# Side-chain requirements of a nanobody interface with a CdiI immunity protein

The site posed a problem of mixed chemistry: a binder had to cover aromatic and aliphatic side chains while accommodating the acidic and polar groups among them. These lay on helices and adjoining loops of the target, a CdiI immunity protein domain-containing protein from Actinomycetes. The binder was a 122-residue nanobody. All structures and binding effects were computed rather than measured, and may be mistaken.

Target sequence: MHTQITYLASSYFHQDYDLEADSPLGVVELFRESEEPATAQALAAEITTLLASPDATEDRLAEIWLDEAQAAYDPRRDGVSVRDWLSQVAGALS

Starting nanobody: EVQLQASGGGFVQPGGSLRLSCAASGSITSFPSVGWFRQAPGKEREFVSAIYTRKSDKSYYADSVKGRFTISRDNSKNTVYLQMNSLRAEDTATYYCAPRIAARYGDDSDYWGQGTQVTVSS

In silico complex, binder last:
């Protein structure tokens, strides 16, 4: 149950996310522009906690981002692991 | 919980205009973005347009409606609008407004409501 990751995926990485920005990180910038700083901090903290978990295998992270959160963006199409993608998201919010 | 209600549909000739309204029962900023979707009989629901409701007011459109439709909002009235100009027969559909997250729940319509019918016919 990853409330903030699911919120990012559902509200921003929907079926038409690529109409909103030129890149996936551009969509994360829209999130930062649109949300209160506390929401961005909560998302970054949730990602940091998730990536530090011993259970956070690439398969588990892909399940969280793609299956549970139902993000329409699959970073692996760009040669980016889900782990590296989530790390990039957290970095962009700091 | 904040509900969204679409209204303003009707019959119009090709080339005509309509303005749809999406009224929220509370603050429209309860959702980071609100979208318009449409579904013609026998077809899947498709995205039409969306607008951010909070700090950003960016909007975006499906290719099929760019240049003809304009989405806007008035947060003081908790309402999102869709101005539809240069209407064509293929714009005939039931139009729904919903939070952007509604698309992830499919046709099960806790988010979709009844919609408003737009019919473009000579």

Residues were numbered sequentially along each chain, not by an antibody scheme. The starting interface drew on all three binding loops (CDR1, CDR2 and CDR3) and on the framework. All mutations were in the nanobody, and each mutant was compared with its parent, the best design up to that point.

## 1. Y52->I

Y52->I, in CDR2, gave a predicted loss in binding. The tyrosine had packed against target Y12, E20 and L30 and hydrogen-bonded to E20, whereas the mutant could not be placed reliably on the target. Isoleucine is shorter and has no hydroxyl, so it probably could not serve this partly polar patch.

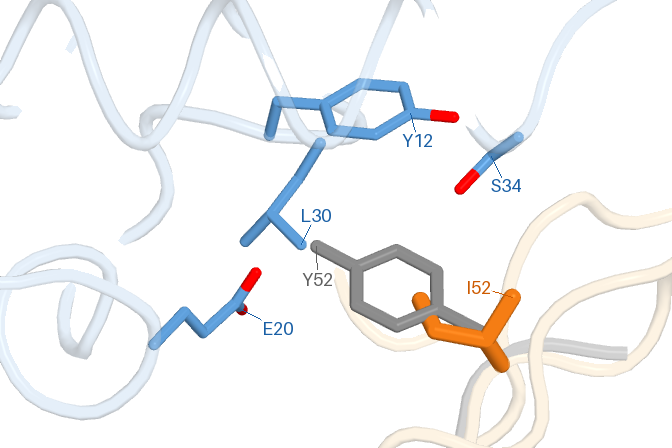
Y52->I overlaid on the parent's pose near target Y12, E20, L30 and S34, with the old side chain gray, the new one orange and target residues blue. The close-ups each come from a single predicted structure, whose polar contacts are dashed; the text goes by what most predictions agree on, which may be fewer bonds.

## 2. S33->F, Y52->F and S56->Y

Together, S33->F, Y52->F and S56->Y were predicted to impair binding, and no dependable pose emerged. S33 in CDR1 had only grazed target S11, and S56 in CDR2 had grazed target E33 and S34. Large rings there may have crowded the interface, while F52 lacked a hydroxyl to offer target E20. These effects could not be separated.

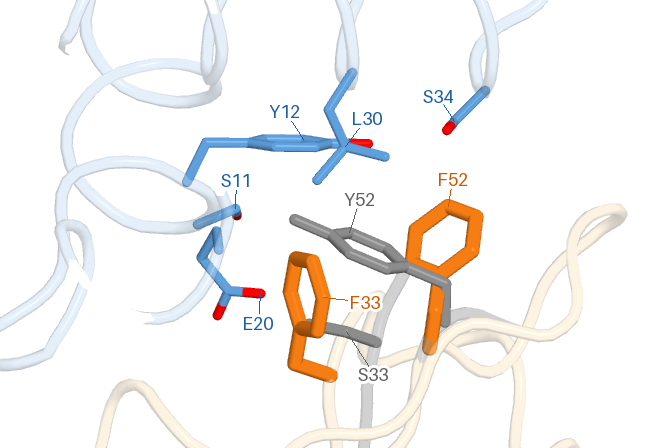
Y52->F and S33->F with target S11, Y12, E20, L30 and S34.

## 3. K55->R

The CDR2 mutation K55->R produced a predicted gain and became the parent. Lysine had packed against target E33. Arginine instead lay against target S34 and E36, hydrogen-bonded to the backbone of E35, and formed a main-chain-to-main-chain hydrogen bond with S34. Binder S56 also settled against target S34, although binder P32, F47 and I101 gave up some packing. Because the charge was unchanged, better seating of the loop was the likely cause.

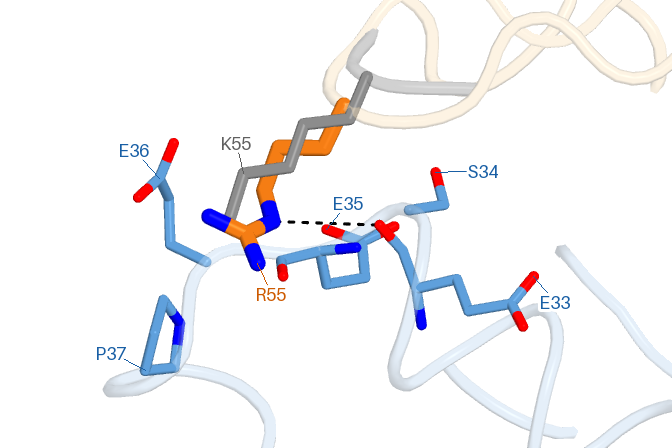
K55->R beside the target segment from E33 to P37.

## 4. R54->V

R54->V, also in CDR2, caused a large predicted loss. Arginine had hydrogen-bonded to target Y7 and formed a salt bridge with target E35. A short hydrocarbon side chain can do neither, which may explain why the mutant's placement was uncertain.

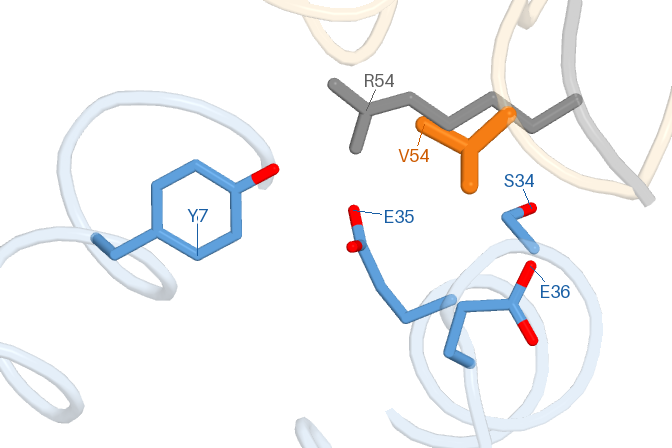
R54->V with target Y7, S34, E35 and E36.

## 5. R100->S

With R100->S in CDR3, predicted binding was essentially unchanged, and the parent was kept. Arginine had packed against target H14 and D16 and formed a salt bridge with D16; serine merely brushed H14. Meanwhile, binder P32 regained its packing on target Y12, and framework F47 on target D16. The salt bridge thus appeared dispensable, or was offset by that packing.

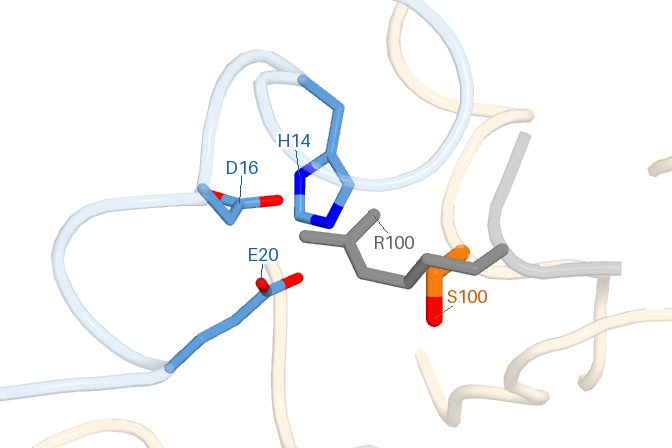
R100->S with target H14, D16 and E20.

## 6. Y52->P

Y52->P was predicted to impair binding severely, and the model found no convincing pose. In this parent, tyrosine had rested on target Y12 and S34 and hydrogen-bonded to E20. Proline, like isoleucine, lacked the aromatic ring and hydroxyl, and may also have distorted the CDR2 backbone.

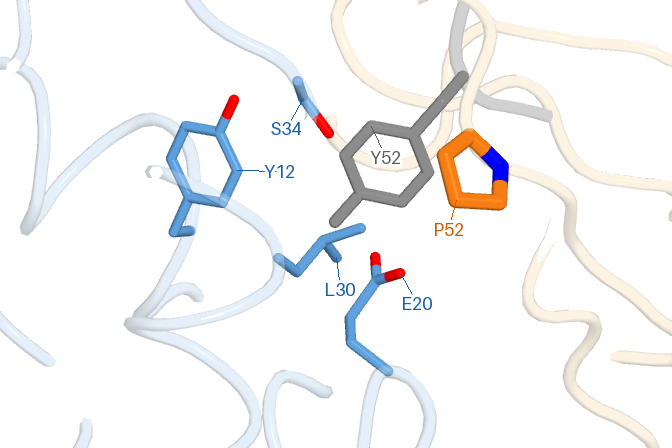
Y52->P with target Y12, E20, L30 and S34.

## 7. R100->K

A predicted loss followed R100->K. Lysine kept the salt bridge with target D16 and the packing on H14, and hydrogen-bonded to H14. It no longer packed on D16, where binder F47 now did. The contacts did not explain why it fared worse than serine, but retaining the charge was evidently not enough.

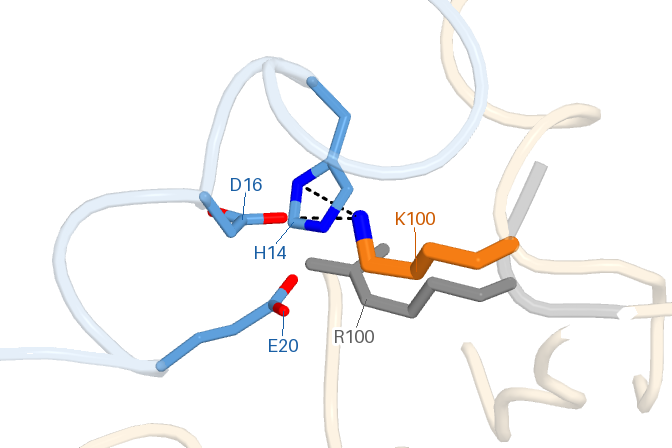
R100->K with target H14, D16 and E20.

## 8. Y52->I and R54->G

Combining Y52->I with R54->G led to a large predicted loss and an unresolved binding pose. The pair removed both the tyrosine that bonded to target E20 and the arginine that linked target Y7 and E35. Y52->I had already fared poorly alone in the starting design, but glycine's share was not isolated.

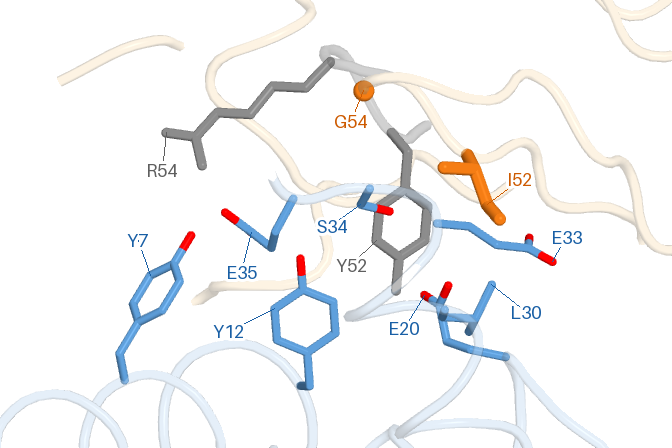
Y52->I and R54->G with target Y7, Y12, E20, L30 and E33 to E35.

## 9. S56->D

S56->D was predicted to impair binding sharply. Serine had packed against target S34, whereas the aspartate mutant had no trustworthy placement. The larger side chain may have fitted poorly, and its negative charge was probably unwelcome near target E33.

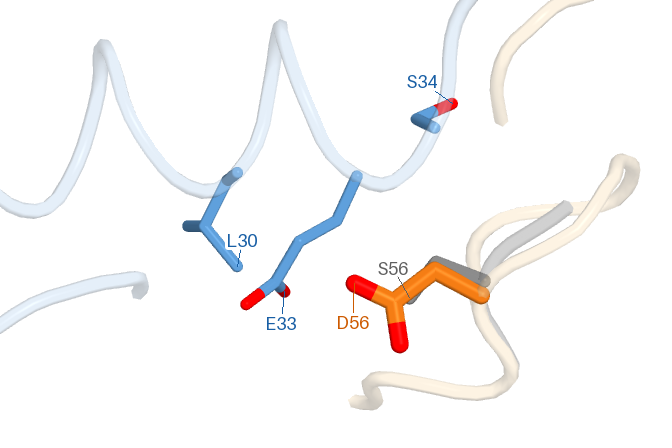
S56->D overlaid on the parent's pose near target L30, E33 and S34.

## 10. P32->E and S56->T

The double mutant P32->E, S56->T showed a large predicted loss, with no well-defined complex. P32 in CDR1 had lightly touched target Y7, S11, Y12, S34 and E35, so glutamate would have put a negative charge near another acid. Threonine added a branch where serine had fitted against target S34. Either could have been responsible.

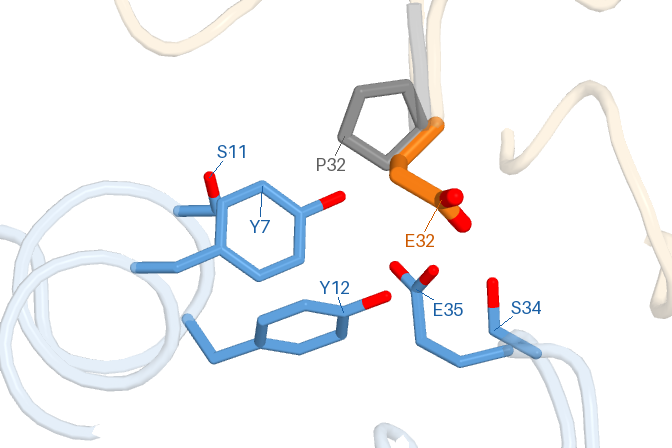
P32->E overlaid on the parent's pose near target Y7, S11, Y12, S34 and E35.

## 11. R100->G

For R100->G, the predicted loss was large and the pose uncertain. Glycine could not retain arginine's packing on target H14 and D16 or its salt bridge. Serine had given these up at little cost, however, so added flexibility in CDR3 was a more plausible cause.

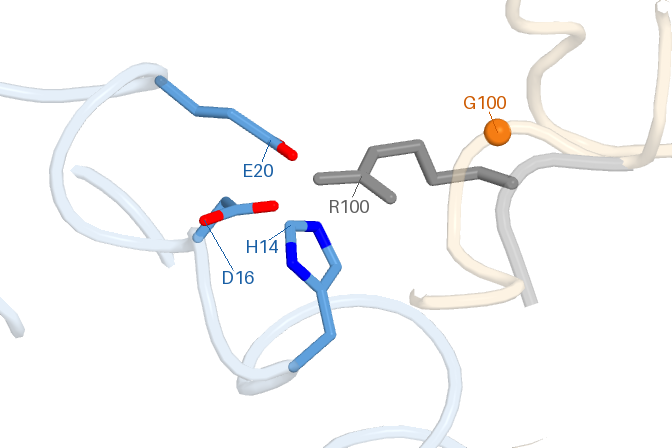
R100->G overlaid on the parent's pose near target H14, D16 and E20.

## 12. R54->T

R54->T was predicted to impair binding greatly and yielded no reliable pose. Although threonine can form hydrogen bonds, it is uncharged and was probably too short to link target Y7 and E35 as arginine had. Polarity alone seemed no more useful here than valine's hydrocarbon.

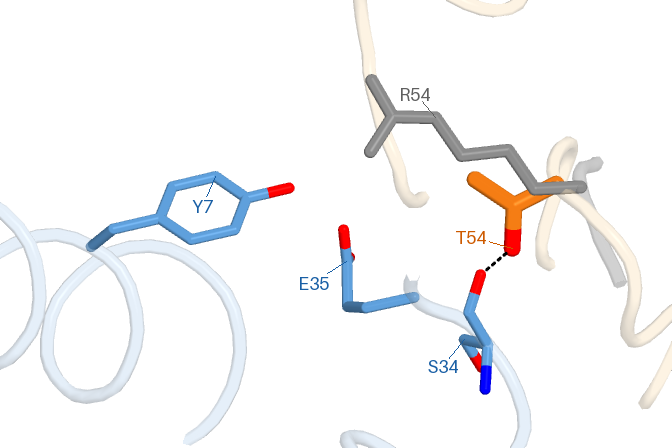
R54->T with target Y7, S34 and E35.

## 13. A103->R

A103->R, in CDR3, brought a large predicted gain and was carried forward. Alanine had made no consistent contact with the target. Arginine reached a target loop, packing against and hydrogen-bonding to Q15 and forming a salt bridge with D16. Binder P32 and F47 also recovered their packing on target Y12 and D16, respectively. The long hydrogen-bond donor appeared to put an idle position to use.

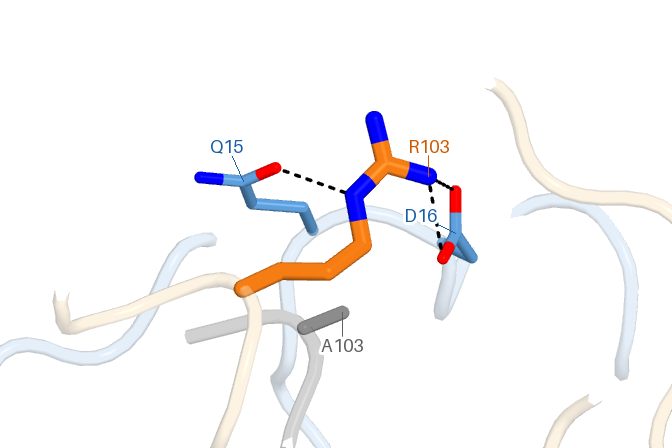
A103->R with target Q15 and D16.

## 14. P32->S, R55->N and I101->Q

The triple mutant P32->S, R55->N, I101->Q gave a predicted loss. S32 still packed against target Y12 but no longer against Y7. N55 preserved the hydrogen bonds to the backbone of target S34 and E35, and exchanged packing on E36 for a hydrogen bond. In CDR3, Q101 lay against target S10 as isoleucine had. Reduced packing was a possible cause, but no single mutation could be blamed.

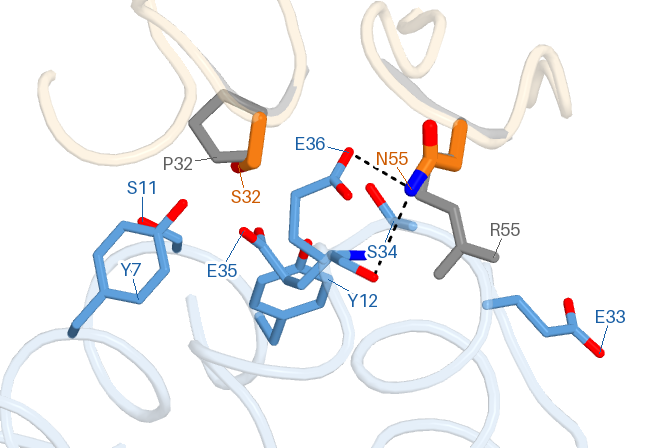
R55->N and P32->S with target Y7, S11, Y12 and E33 to E36.

## 15. S56->R and K58->R

S56->R and K58->R, both in CDR2, were together predicted to impair binding. R58 kept lysine's salt bridge with target E33 and packed against L30. R56 contacted target E33 where serine had contacted S34, and binder R55 lost its main-chain hydrogen bond with target S34. The added bulk may have shifted the loop, outweighing any benefit of extra positive charge.

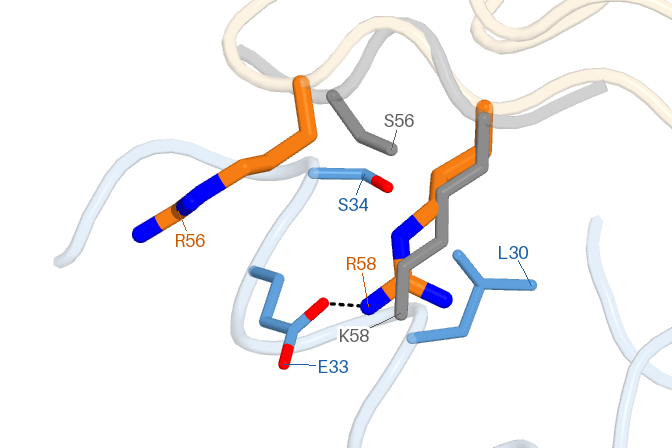
K58->R and S56->R with target L30, E33 and S34.

## 16. R100->P, I101->W and G106->S

Three CDR3 mutations, R100->P, I101->W and G106->S, gave a predicted gain and formed the next parent. R100 had engaged target H14 and formed salt bridges with D16 and E20; proline packed against target S11 instead. W101 only skimmed target Y7, S10 and S11, and position 106 made no lasting contact before or after.

Framework Y60 gained packing on target L19 and a hydrogen bond to E20. Binder R103 gained packing on target H14 but lost its hydrogen bond to Q15, and binder P32 lost its packing on target Y12. Adding proline and removing glycine may have stiffened CDR3 favorably, although no mutation was tested alone.

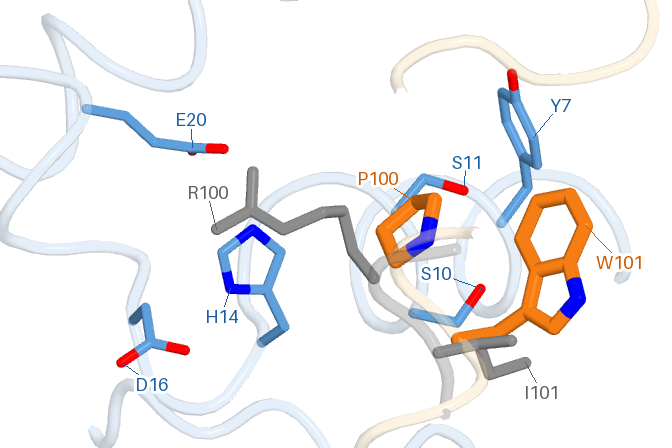
R100->P and I101->W with target Y7, S10, S11, H14, D16 and E20.

## 17. W101->K and R103->Y

W101->K with R103->Y was predicted to improve binding, and both were retained. Tyrosine packed against target H14, Q15 and D16 as arginine had, and replaced the salt bridge to D16 with a hydrogen bond. K101 made no persistent contact where tryptophan had made only light ones. Binder P32 returned to target Y12, while binder Y60 lost its hydrogen bond to target E20. Position 103 apparently did not need a charge, but the gain could not be assigned to either mutation.

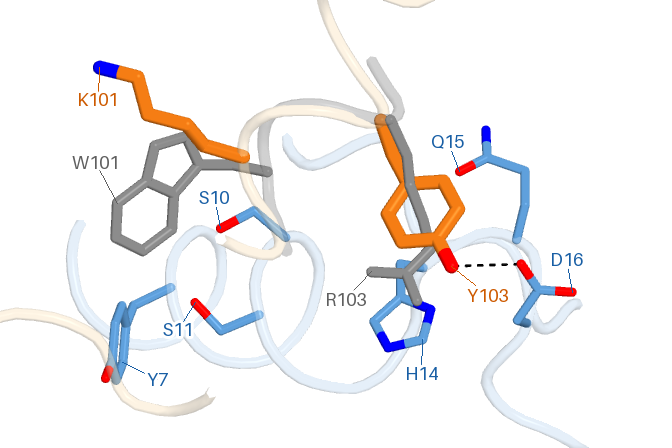
R103->Y and W101->K with target Y7, S10, S11, H14, Q15 and D16.

## 18. R54->F

R54->F resulted in a large predicted loss. Phenylalanine packed against target S34, E35 and E36 but replaced neither the hydrogen bond to Y7 nor the salt bridge with E35. Neighboring binder R55 also lost its main-chain bond to target S34 and its packing on E36. Together with the valine and threonine mutants, this suggested that the position needed arginine's combination of reach and charge.

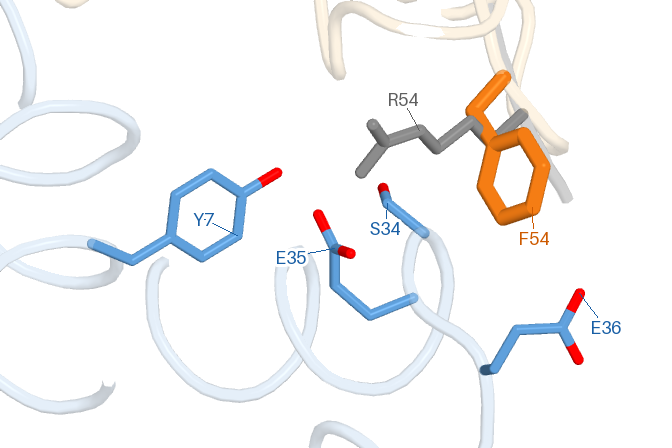
R54->F with target Y7, S34, E35 and E36.

## 19. R55->K and K101->G

R55->K and K101->G were predicted to impair binding substantially. Lysine only grazed target E33, abandoning arginine's contacts with S34, E35 and E36, while G101 came into faint contact with target S10 and H14. Binder P32 and R54 lost their interactions with target Y7, and binder S56 its packing on target S34. New contacts from binder Y52, Y60 and P100 apparently did not compensate. The result agreed with the earlier preference for arginine at 55, although glycine may have contributed.

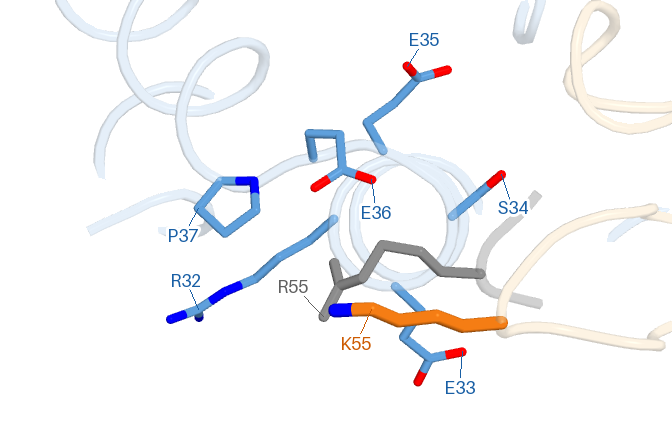
R55->K beside the target segment from R32 to P37.

## Final design and interface requirements

Mutant 17 was the best design overall, with a large predicted gain over the start and a confidently modelled interface. It carried K55->R, R100->P, I101->K, A103->Y and G106->S.

Final nanobody: EVQLQASGGGFVQPGGSLRLSCAASGSITSFPSVGWFRQAPGKEREFVSAIYTRRSDKSYYADSVKGRFTISRDNSKNTVYLQMNSLRAEDTATYYCAPPKAYRYSDDSDYWGQGTQVTVSS

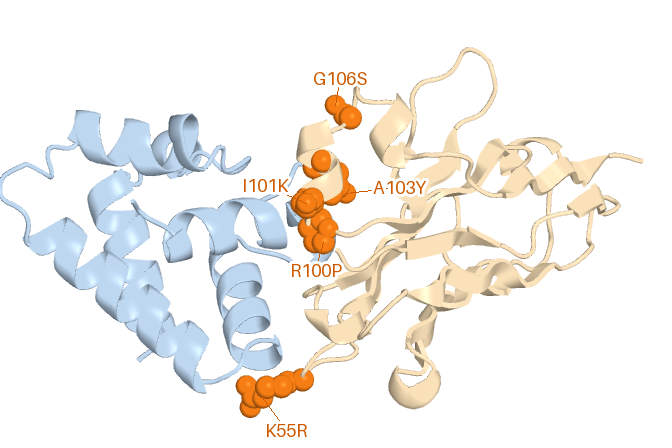
The final complex, with the target pale blue, the binder pale orange and side chains that differ from the start shown as orange spheres.

The predictions favored an interface anchored by CDR2. Position 52 called for tyrosine, packing on target Y12 and L30 and hydrogen-bonding to E20. Position 54 called for arginine to link target Y7 and E35, and position 55 for arginine lying along target S34 to E36. A small serine at 56 appeared to suit the close approach to target S34.

In CDR3, the predictions favored a large hydrogen-bond donor, arginine or tyrosine, at 103 against the target loop from H14 to D16. Position 100 needed no charge and accepted serine or, alongside other mutations, proline. Supporting contacts came from binder P32 on target Y7 and Y12, K58 on target L30, and R104 on target S10 and the backbone of A69. Framework F47 and Y60 covered target L19 and its neighbors but were never varied.

The predictions argued against replacing Y52 or R54, placing an acid at 56, or using glycine or lysine at 100. Bulkier residues at 56 and replacements of P32 also fared poorly, though only in combinations. Despite the acidity of the site, positive charge seemed to help only where the side chain also fitted.